Interviewer: The target is a bacterial protein containing a 4-vinyl reductase (4VR) domain. What is the site like?

Designer: It is mostly helical and hydrophobic, with some charged residues and loops.

Interviewer: The target sequence is: MTQQDSPYNRLSLLNAVVIGFMVGTYEVMGRGGTQAIINMSGQYVGREILRFAAAHGEPIRTPDELCAFLIREGLTNQLELSESEEGFHTRIAHCRICPKKVGRYSFDGTACPWGGILAGALEQITGQRFSCTPRLTPGDICEIDLRRTG

The starting design, a 68-residue minibinder, is: DDDRKEKAKKLLEFIKDAIEFLKELIEEEKEEEKEDGNGSGDIFILIVLLFLEQYAKIAISVLPPILN

This is the structural model for those sequences.
């Protein structure tokens, strides 16, 4: 049991800041610019997840280990990575980090950090670079294509 | 256009203020992780904070050219 804090829990406030950043950049630089920043930020976080796991004696060395770690740590409930010649196809659901759940914002595009997170983590695991194309279906299974680019 | 530049200015000011606050929260979460919370919620919050910090850093670097 954690102690009582202010009337706002910390996660709800952080999600509001996430939405504020994304709406703000969307209004200034549009869908493409916002998605680029989301992807770059996600890539950083993906690398940091691997550093965290290694620092705690649980290095993540394969895509299957990545999925197991993310599910075990509660970042998502369902995550499947299917490898092909072009890269990875991702099916993901019940993400704990989903900007569209807070404030009910809907961009005329996608605002999903998971494409970048997976791309950054898989780059560290495989030594290959990936681009991502998310297809978001809030409330349903979302699909993300991760294409090798070098 | 002038409307887009005004929005970019306001966004830049907001993000600059937020990044200093985020740095402090990140340090607090790192200290809590060392003290060993038994829940995955601690890593979850840290990951959200790191995402926001990186987002802020990138936005700070790309928004000033729009103001020119």
């Amino acid at each position: 049991m954690t102690q009582q804090d202010s009337p706002y829990n910390r996660l709800s406030l952080l999600n509001a800041v996430v939405i504020g950043f994304m709406v703000g950049t969307y209004e200034v630089m549009g869908r493409g610019g916002t998605q680029a920043i989301i992807n770059m930020s996600g890539q950083y976080v993906g690398r940091e997840i691997l550093r965290f796991a290694a620092a705690h004696g649980e290095p993540i060395r394969t895509p299957d280990e990545l999925c197991a770690f993310l599910i075990r740590e509660g970042l998502t409930n369902q995550l499947e990575l299917s490898e092909s010649e072009e890269g990875f196809h991702t099916r993901i659901a019940h993400c704990r980090i989903c900007p569209k759940k807070v404030g009910r914002y809907s961009f005329d595009g996608t605002a999903c950090p998971w494409g970048g997170i997976l791309a950054g983590a898989l780059e560290q695991i495989t030594g290959q670079r990936f681009s991502c194309t998310p297809r978001l279906t809030p409330g349903d299974i979302c699909e993300i294509d991760l294409r090798r680019t070098g | 256009d002038d409307d887009r530049k005004e929005k970019a200015k306001k966004l830049l000011e907001f993000i600059k203020d937020a990044i200093e606050f985020l740095k402090e929260l990140i340090e607090e979460e790192k200290e809590e992780e060392k003290e060993d919370g038994n829940g995955s919620g601690d890593i979850f919050i840290l990951i959200v904070l790191l995402f926001l910090e990186q987002y802020a850093k990138i936005a700070i670097s790309v928004l000033p050219p729009i103001l020119n």

How do they meet?

Designer: The binder's helix 1 lies against target F21, T25 and V28, while helix 2 runs from target L75 past V45 and S41 to M29. All structures and outcomes here come from computation, with nothing measured.

Interviewer: Each round mutates the reference, the best binder so far. Does F44P/L50M/Q54H disrupt association?

Designer: No, predicted association is essentially unaffected. In helix 2, P44 keeps target L75 but gives up L11, R96 and I97. M50 still meets target E48, and H54 keeps Y44 but loses S41. The large ring at binder position 44 seems dispensable.

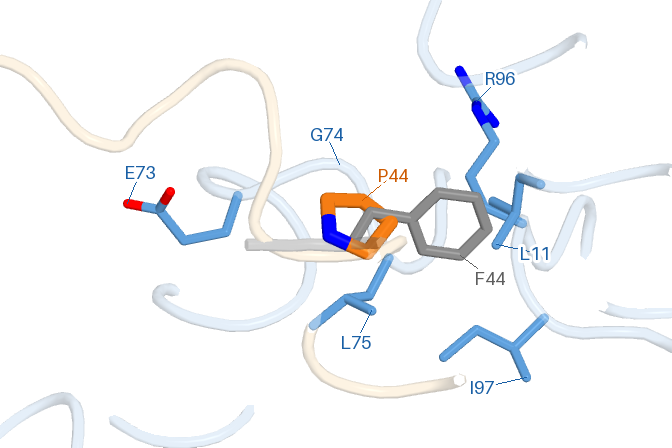
F44P with target L11, L75, R96 and I97, showing the old side chain in gray, the new in orange and target residues in blue. Throughout, dashed lines are the polar contacts of just the one model drawn; only those that persist from model to model count as bonds in the text.

Interviewer: Is the binder worse than the reference after I43V/I47V?

Designer: No, it is predicted to bind about the same. Each side chain loses one carbon. V43 keeps target F52 and E73 while losing F69, and V47 still reaches target I49 and L75.

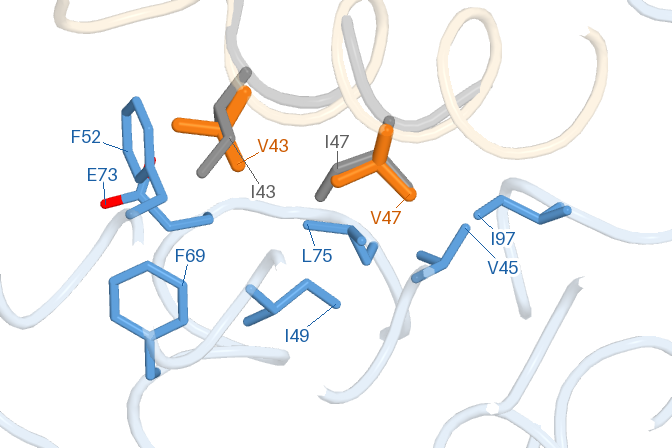
I43V and I47V with target I49, F52, E73 and L75.

Interviewer: Judge I47V/V48T: does binding drop?

Designer: No, modelled binding holds steady. V47 trades target L75 for I97, while the more polar T48 keeps target L14 and loses I97. The starting design remains the reference.

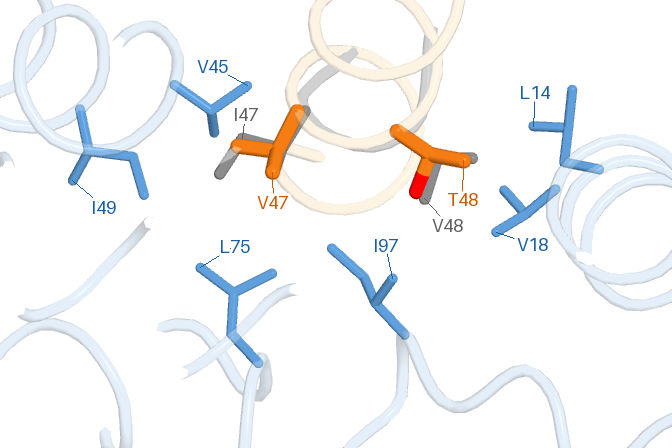
I47V and V48T with target L14, I49, L75 and I97.

Interviewer: Does R4I/I47F disrupt association?

Designer: No, association is predicted to improve, and both mutations carry forward. In helix 1, I4 loses arginine's hydrogen bond to the backbone of target V28 and only grazes that residue. F47 keeps target I49 and L75 and adds V45, E48 and F52. The ring plausibly fills space that isoleucine leaves open, though neither mutation is tested alone.

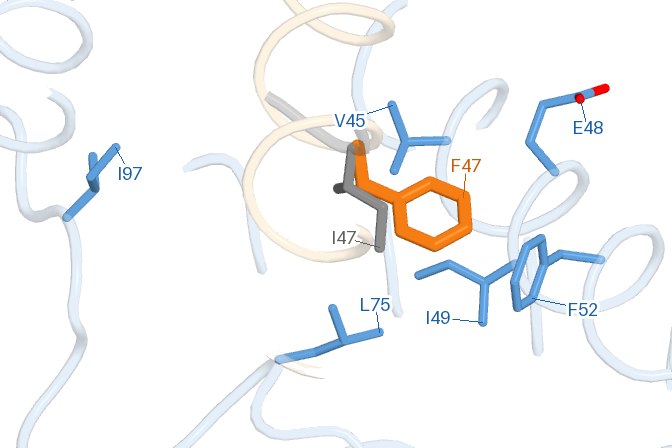
I47F with target V45, E48, I49, F52 and L75.

Interviewer: Is the binder worse after F14A/I45T?

Designer: Yes, it is predicted to bind worse. A14, in helix 1, loses the aromatic contact with target F21. T45, in helix 2, keeps target L14 but loses R10 and L11. Both remove hydrophobic surface, so either could be responsible.

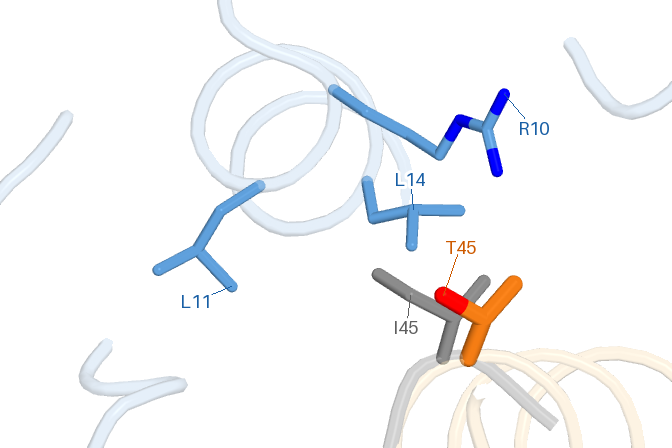
I45T with target R10, L11 and L14.

Interviewer: Judge I43M/F44D/L52R: does binding drop?

Designer: Yes, predicted binding drops sharply, and the binder cannot be placed reliably. In the reference, L52 rests on target V17, V18 and F21, F44 on L11, L75, R96 and I97, and I43 on F52, E73 and L75. Putting charges against largely hydrophobic surfaces is a likely cause, but no new contacts can confirm it.

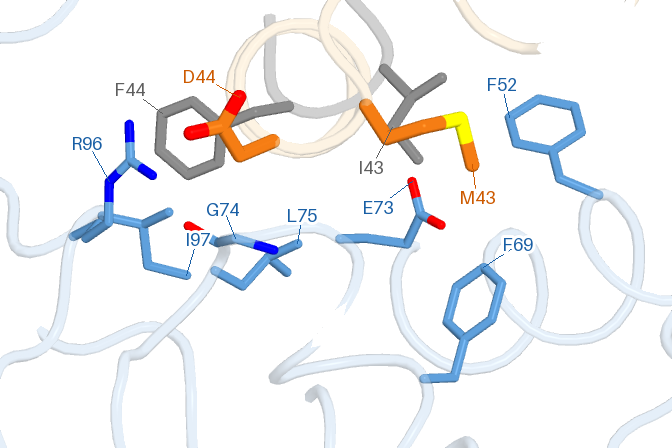
I43M and F44D with target F52, E73, L75, R96 and I97.

Interviewer: Does E29K/I66Y disrupt association?

Designer: No, computed association is promoted, making this the reference. K29, in helix 1, gives up a salt bridge with target R10. Y66, at the end of helix 2, meets target V28 and M29 just as isoleucine does. Its ring may cover them better, but the contacts don't settle the cause.

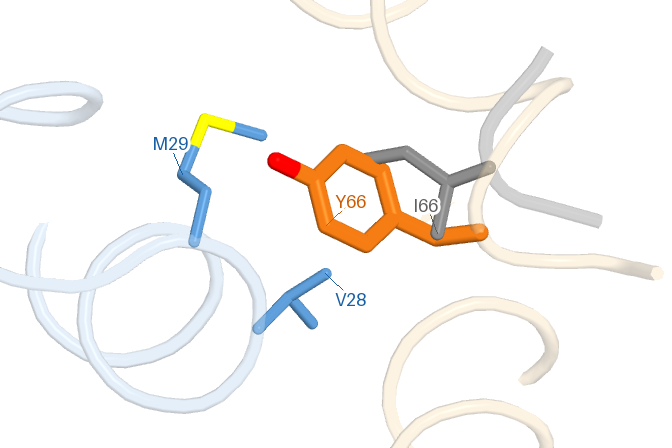
I66Y with target V28 and M29.

Interviewer: Is the binder worse after L11H/I58V?

Designer: Yes, the prediction is weaker binding. H11, in helix 1, keeps target G24 and T25 and adds packing and a backbone hydrogen bond to F21. V58 still touches target I37 and M40. The extra bond may not repay burying a polar ring, or the shorter valine may fit loosely.

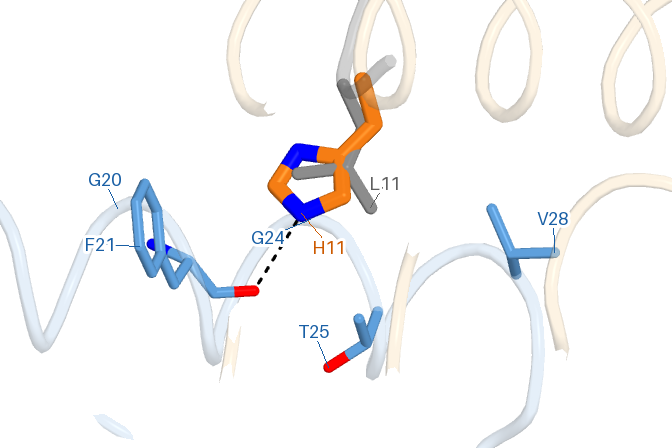
L11H with target F21, G24 and T25.

Interviewer: Judge I45R/Y55A/A59V: does binding drop?

Designer: Yes, modelled binding falls a long way. R45 loses target L11 and L14. Binder Y55 spans target F21, M22, T25, I37, I38 and S41, hydrogen bonding to T25, whereas alanine keeps only F21 and a backbone bond to S41. V59 gains packing on target F21, M29 and I37, apparently too little to compensate.

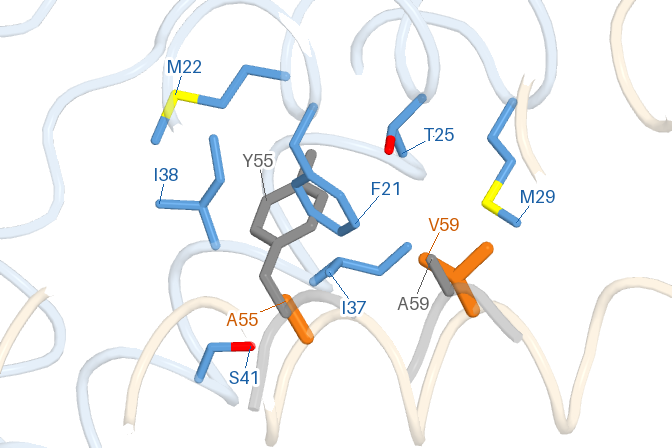
Y55A and A59V with target F21, M22, T25, M29, I37, I38 and S41.

Interviewer: Does A18K/D42N disrupt association?

Designer: No, predicted association is about unchanged, so the reference stays. K18, in helix 1, still touches target F21. N42, at the start of helix 2, loses a salt bridge with target R10, which suggests that pairing is not essential.

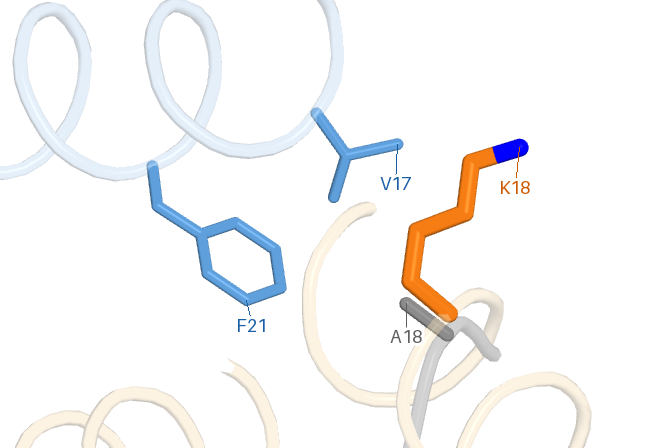
A18K with target V17 and F21.

Interviewer: Is the binder worse after E33I/F44P/Q54H?

Designer: No, it is expected to bind better, and all three carry forward. I33, in helix 1, packs against target F52, where glutamate has no steady contact. P44 keeps target L11 and G74 but loses L75 and R96, and H54 keeps S41 and Y44. Binder loop residue N38 also gains hydrogen bonds to target E73. F44P and Q54H bring no gain in round one, which points toward I33, although the other residues differ too.

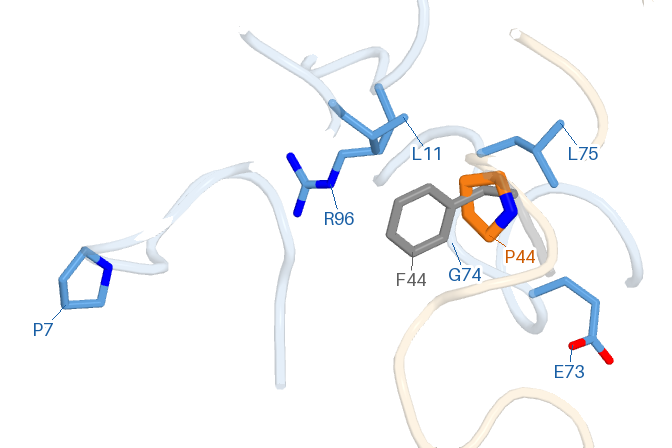
F44P with target L11, G74, L75 and R96.

Interviewer: Judge F14H/F47W/L63Q: does binding drop?

Designer: Yes, it drops steeply in the prediction. W47 keeps the same partners as phenylalanine, but H14 loses target F21 and Q63 loses V28 and M29. Binder I4 and A8 also part from target V28. Polar side chains on these hydrophobic patches are the likelier cause, leaving tryptophan's own effect unclear.

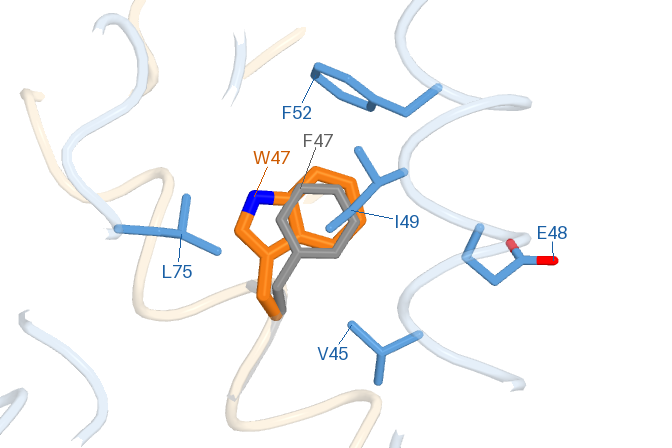
F47W with target V45, E48, I49, F52 and L75.

Interviewer: Does F14I/Y66R disrupt association?

Designer: Yes, predicted association is severely disrupted. I14 loses target F21, as does its binder neighbor I15, and R66 loses target V28 and M29. Isoleucine is hydrophobic, so position 14 may need phenylalanine's shape as well, though the arginine could account for much of the loss.

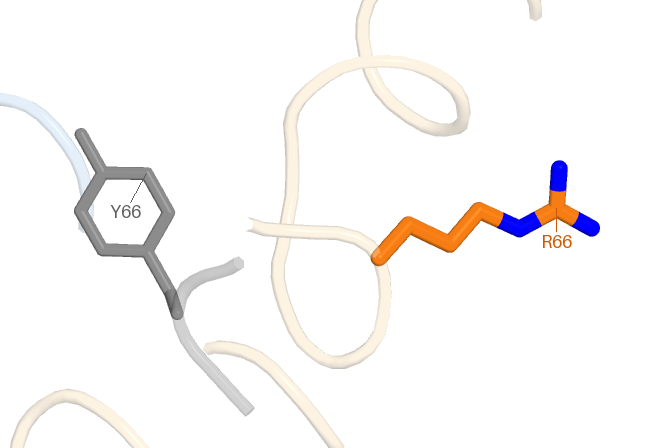
Y66R, with the old binder laid onto the new pose and no target residue near enough to draw.

Interviewer: Is the binder worse after I43V/F47V?

Designer: Yes, computed binding is weaker. V43 keeps target F52 and E73. V47 keeps target I49 and L75 and adds I97, but loses V45, E48 and F52. Binder N38 also loses its bonds to target E73. Since I43V is tolerated in round two, the missing ring is the likelier cause.

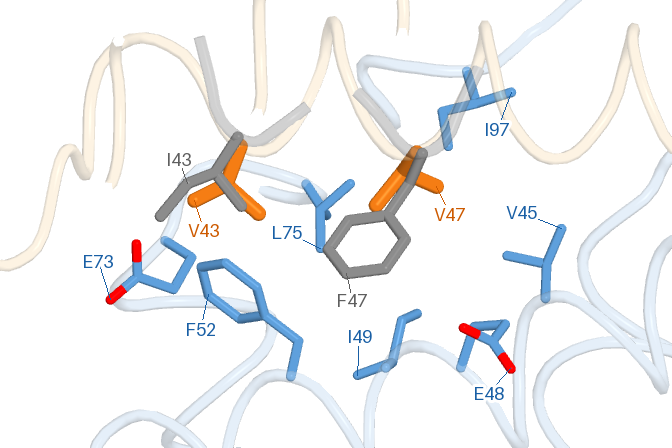
I43V and F47V with target V45, E48, I49, F52, E73 and L75.

Interviewer: Judge L49M/Y66H: does binding drop?

Designer: Yes, predicted binding drops. M49, in helix 2, retains leucine's contact with target L14, while H66 loses target V28 and M29. That patch appears to prefer tyrosine or isoleucine to more polar residues.

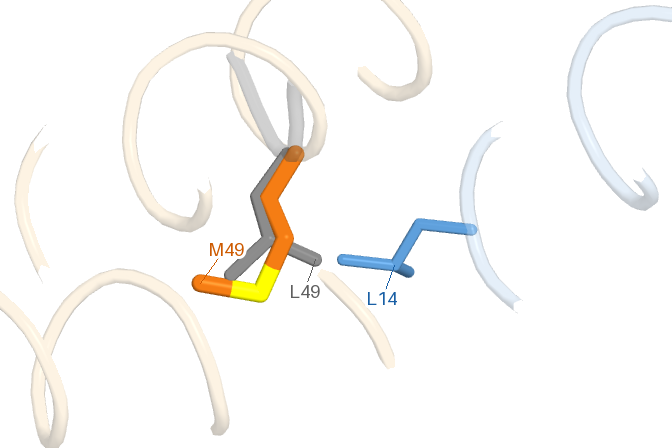
L49M with target L14.

Interviewer: Does I43T/I58A disrupt association?

Designer: Yes, modelled association is disrupted. T43 keeps target F52 and E73 and adds a hydrogen bond to the latter, but A58 hardly reaches target I37 and M40. As in round eight, a smaller residue at 58 accompanies a loss, suggesting that its bulk matters.

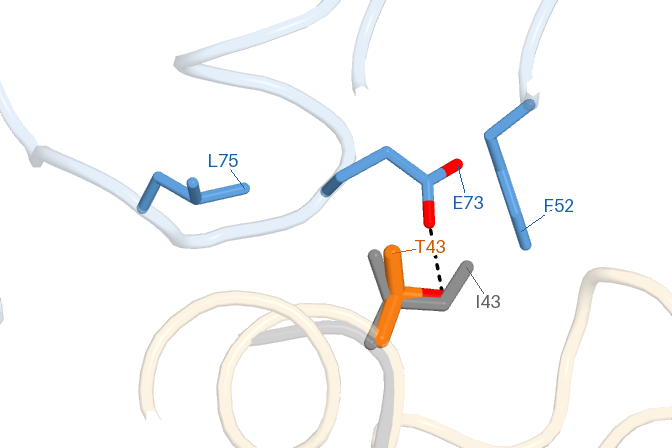
I43T with target F52, E73 and L75.

Interviewer: Is the binder worse after S40E/A56L?

Designer: Yes, it is predicted to bind worse. In the binder's loop, E40 touches target P7 but loses the backbone hydrogen bond to R10. L56, in helix 2, packs against target F21, which alanine only brushes. Elsewhere, binder I33 loses target F52 and binder L52 loses target V17, so the added bulk may shift the fit.

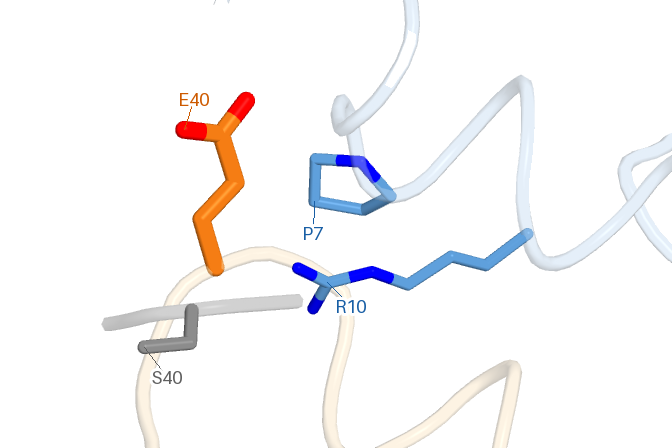
S40E with target P7 and R10.

Interviewer: Which design is best overall?

Designer: The one from round eleven, carrying R4I/E29K/E33I/F44P/I47F/Q54H/I66Y. It is predicted to bind far better than the start, with a confidently modelled interface.

Its sequence is: DDDIKEKAKKLLEFIKDAIEFLKELIEEKKEEIKEDGNGSGDIPILFVLLFLEHYAKIAISVLPPYLN

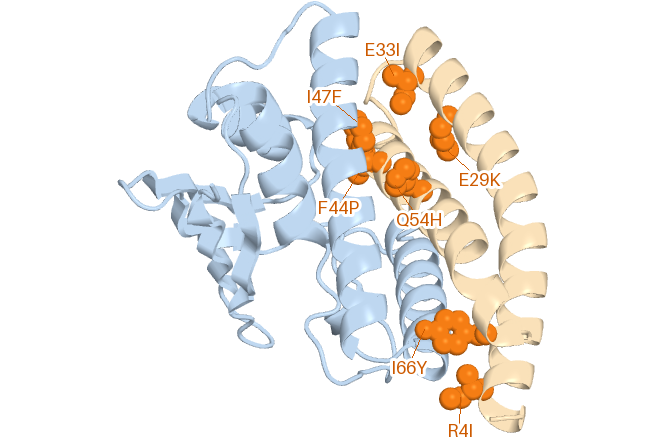
The final complex, with the target pale blue, the binder pale orange and side chains that differ from the start as orange spheres.

Interviewer: What does this target want from a binder?

Designer: The predictions favor broad hydrophobic coverage, though mutations come in groups, so individual preferences are inferences. Binder F47 supplies a ring for target V45, I49, F52 and L75, with I33 also covering F52. Binder F14 and L52 meet target F21, and Y55 both packs there and hydrogen bonds to target T25. Binder I58 supplies bulk for target I37 and M40, while L63 and Y66 cover target V28 and M29. Binder F51 sits among target V18, I38 and V45, but is never varied.

Salt bridges to target R10 appear optional, and binder position 44 accepts proline. The predictions argue against shrinking binder residues 47, 55 or 58, and against charged or strongly polar replacements at 11, 14, 45, 52, 63 or 66. An added hydrogen bond is no guarantee of better predicted binding.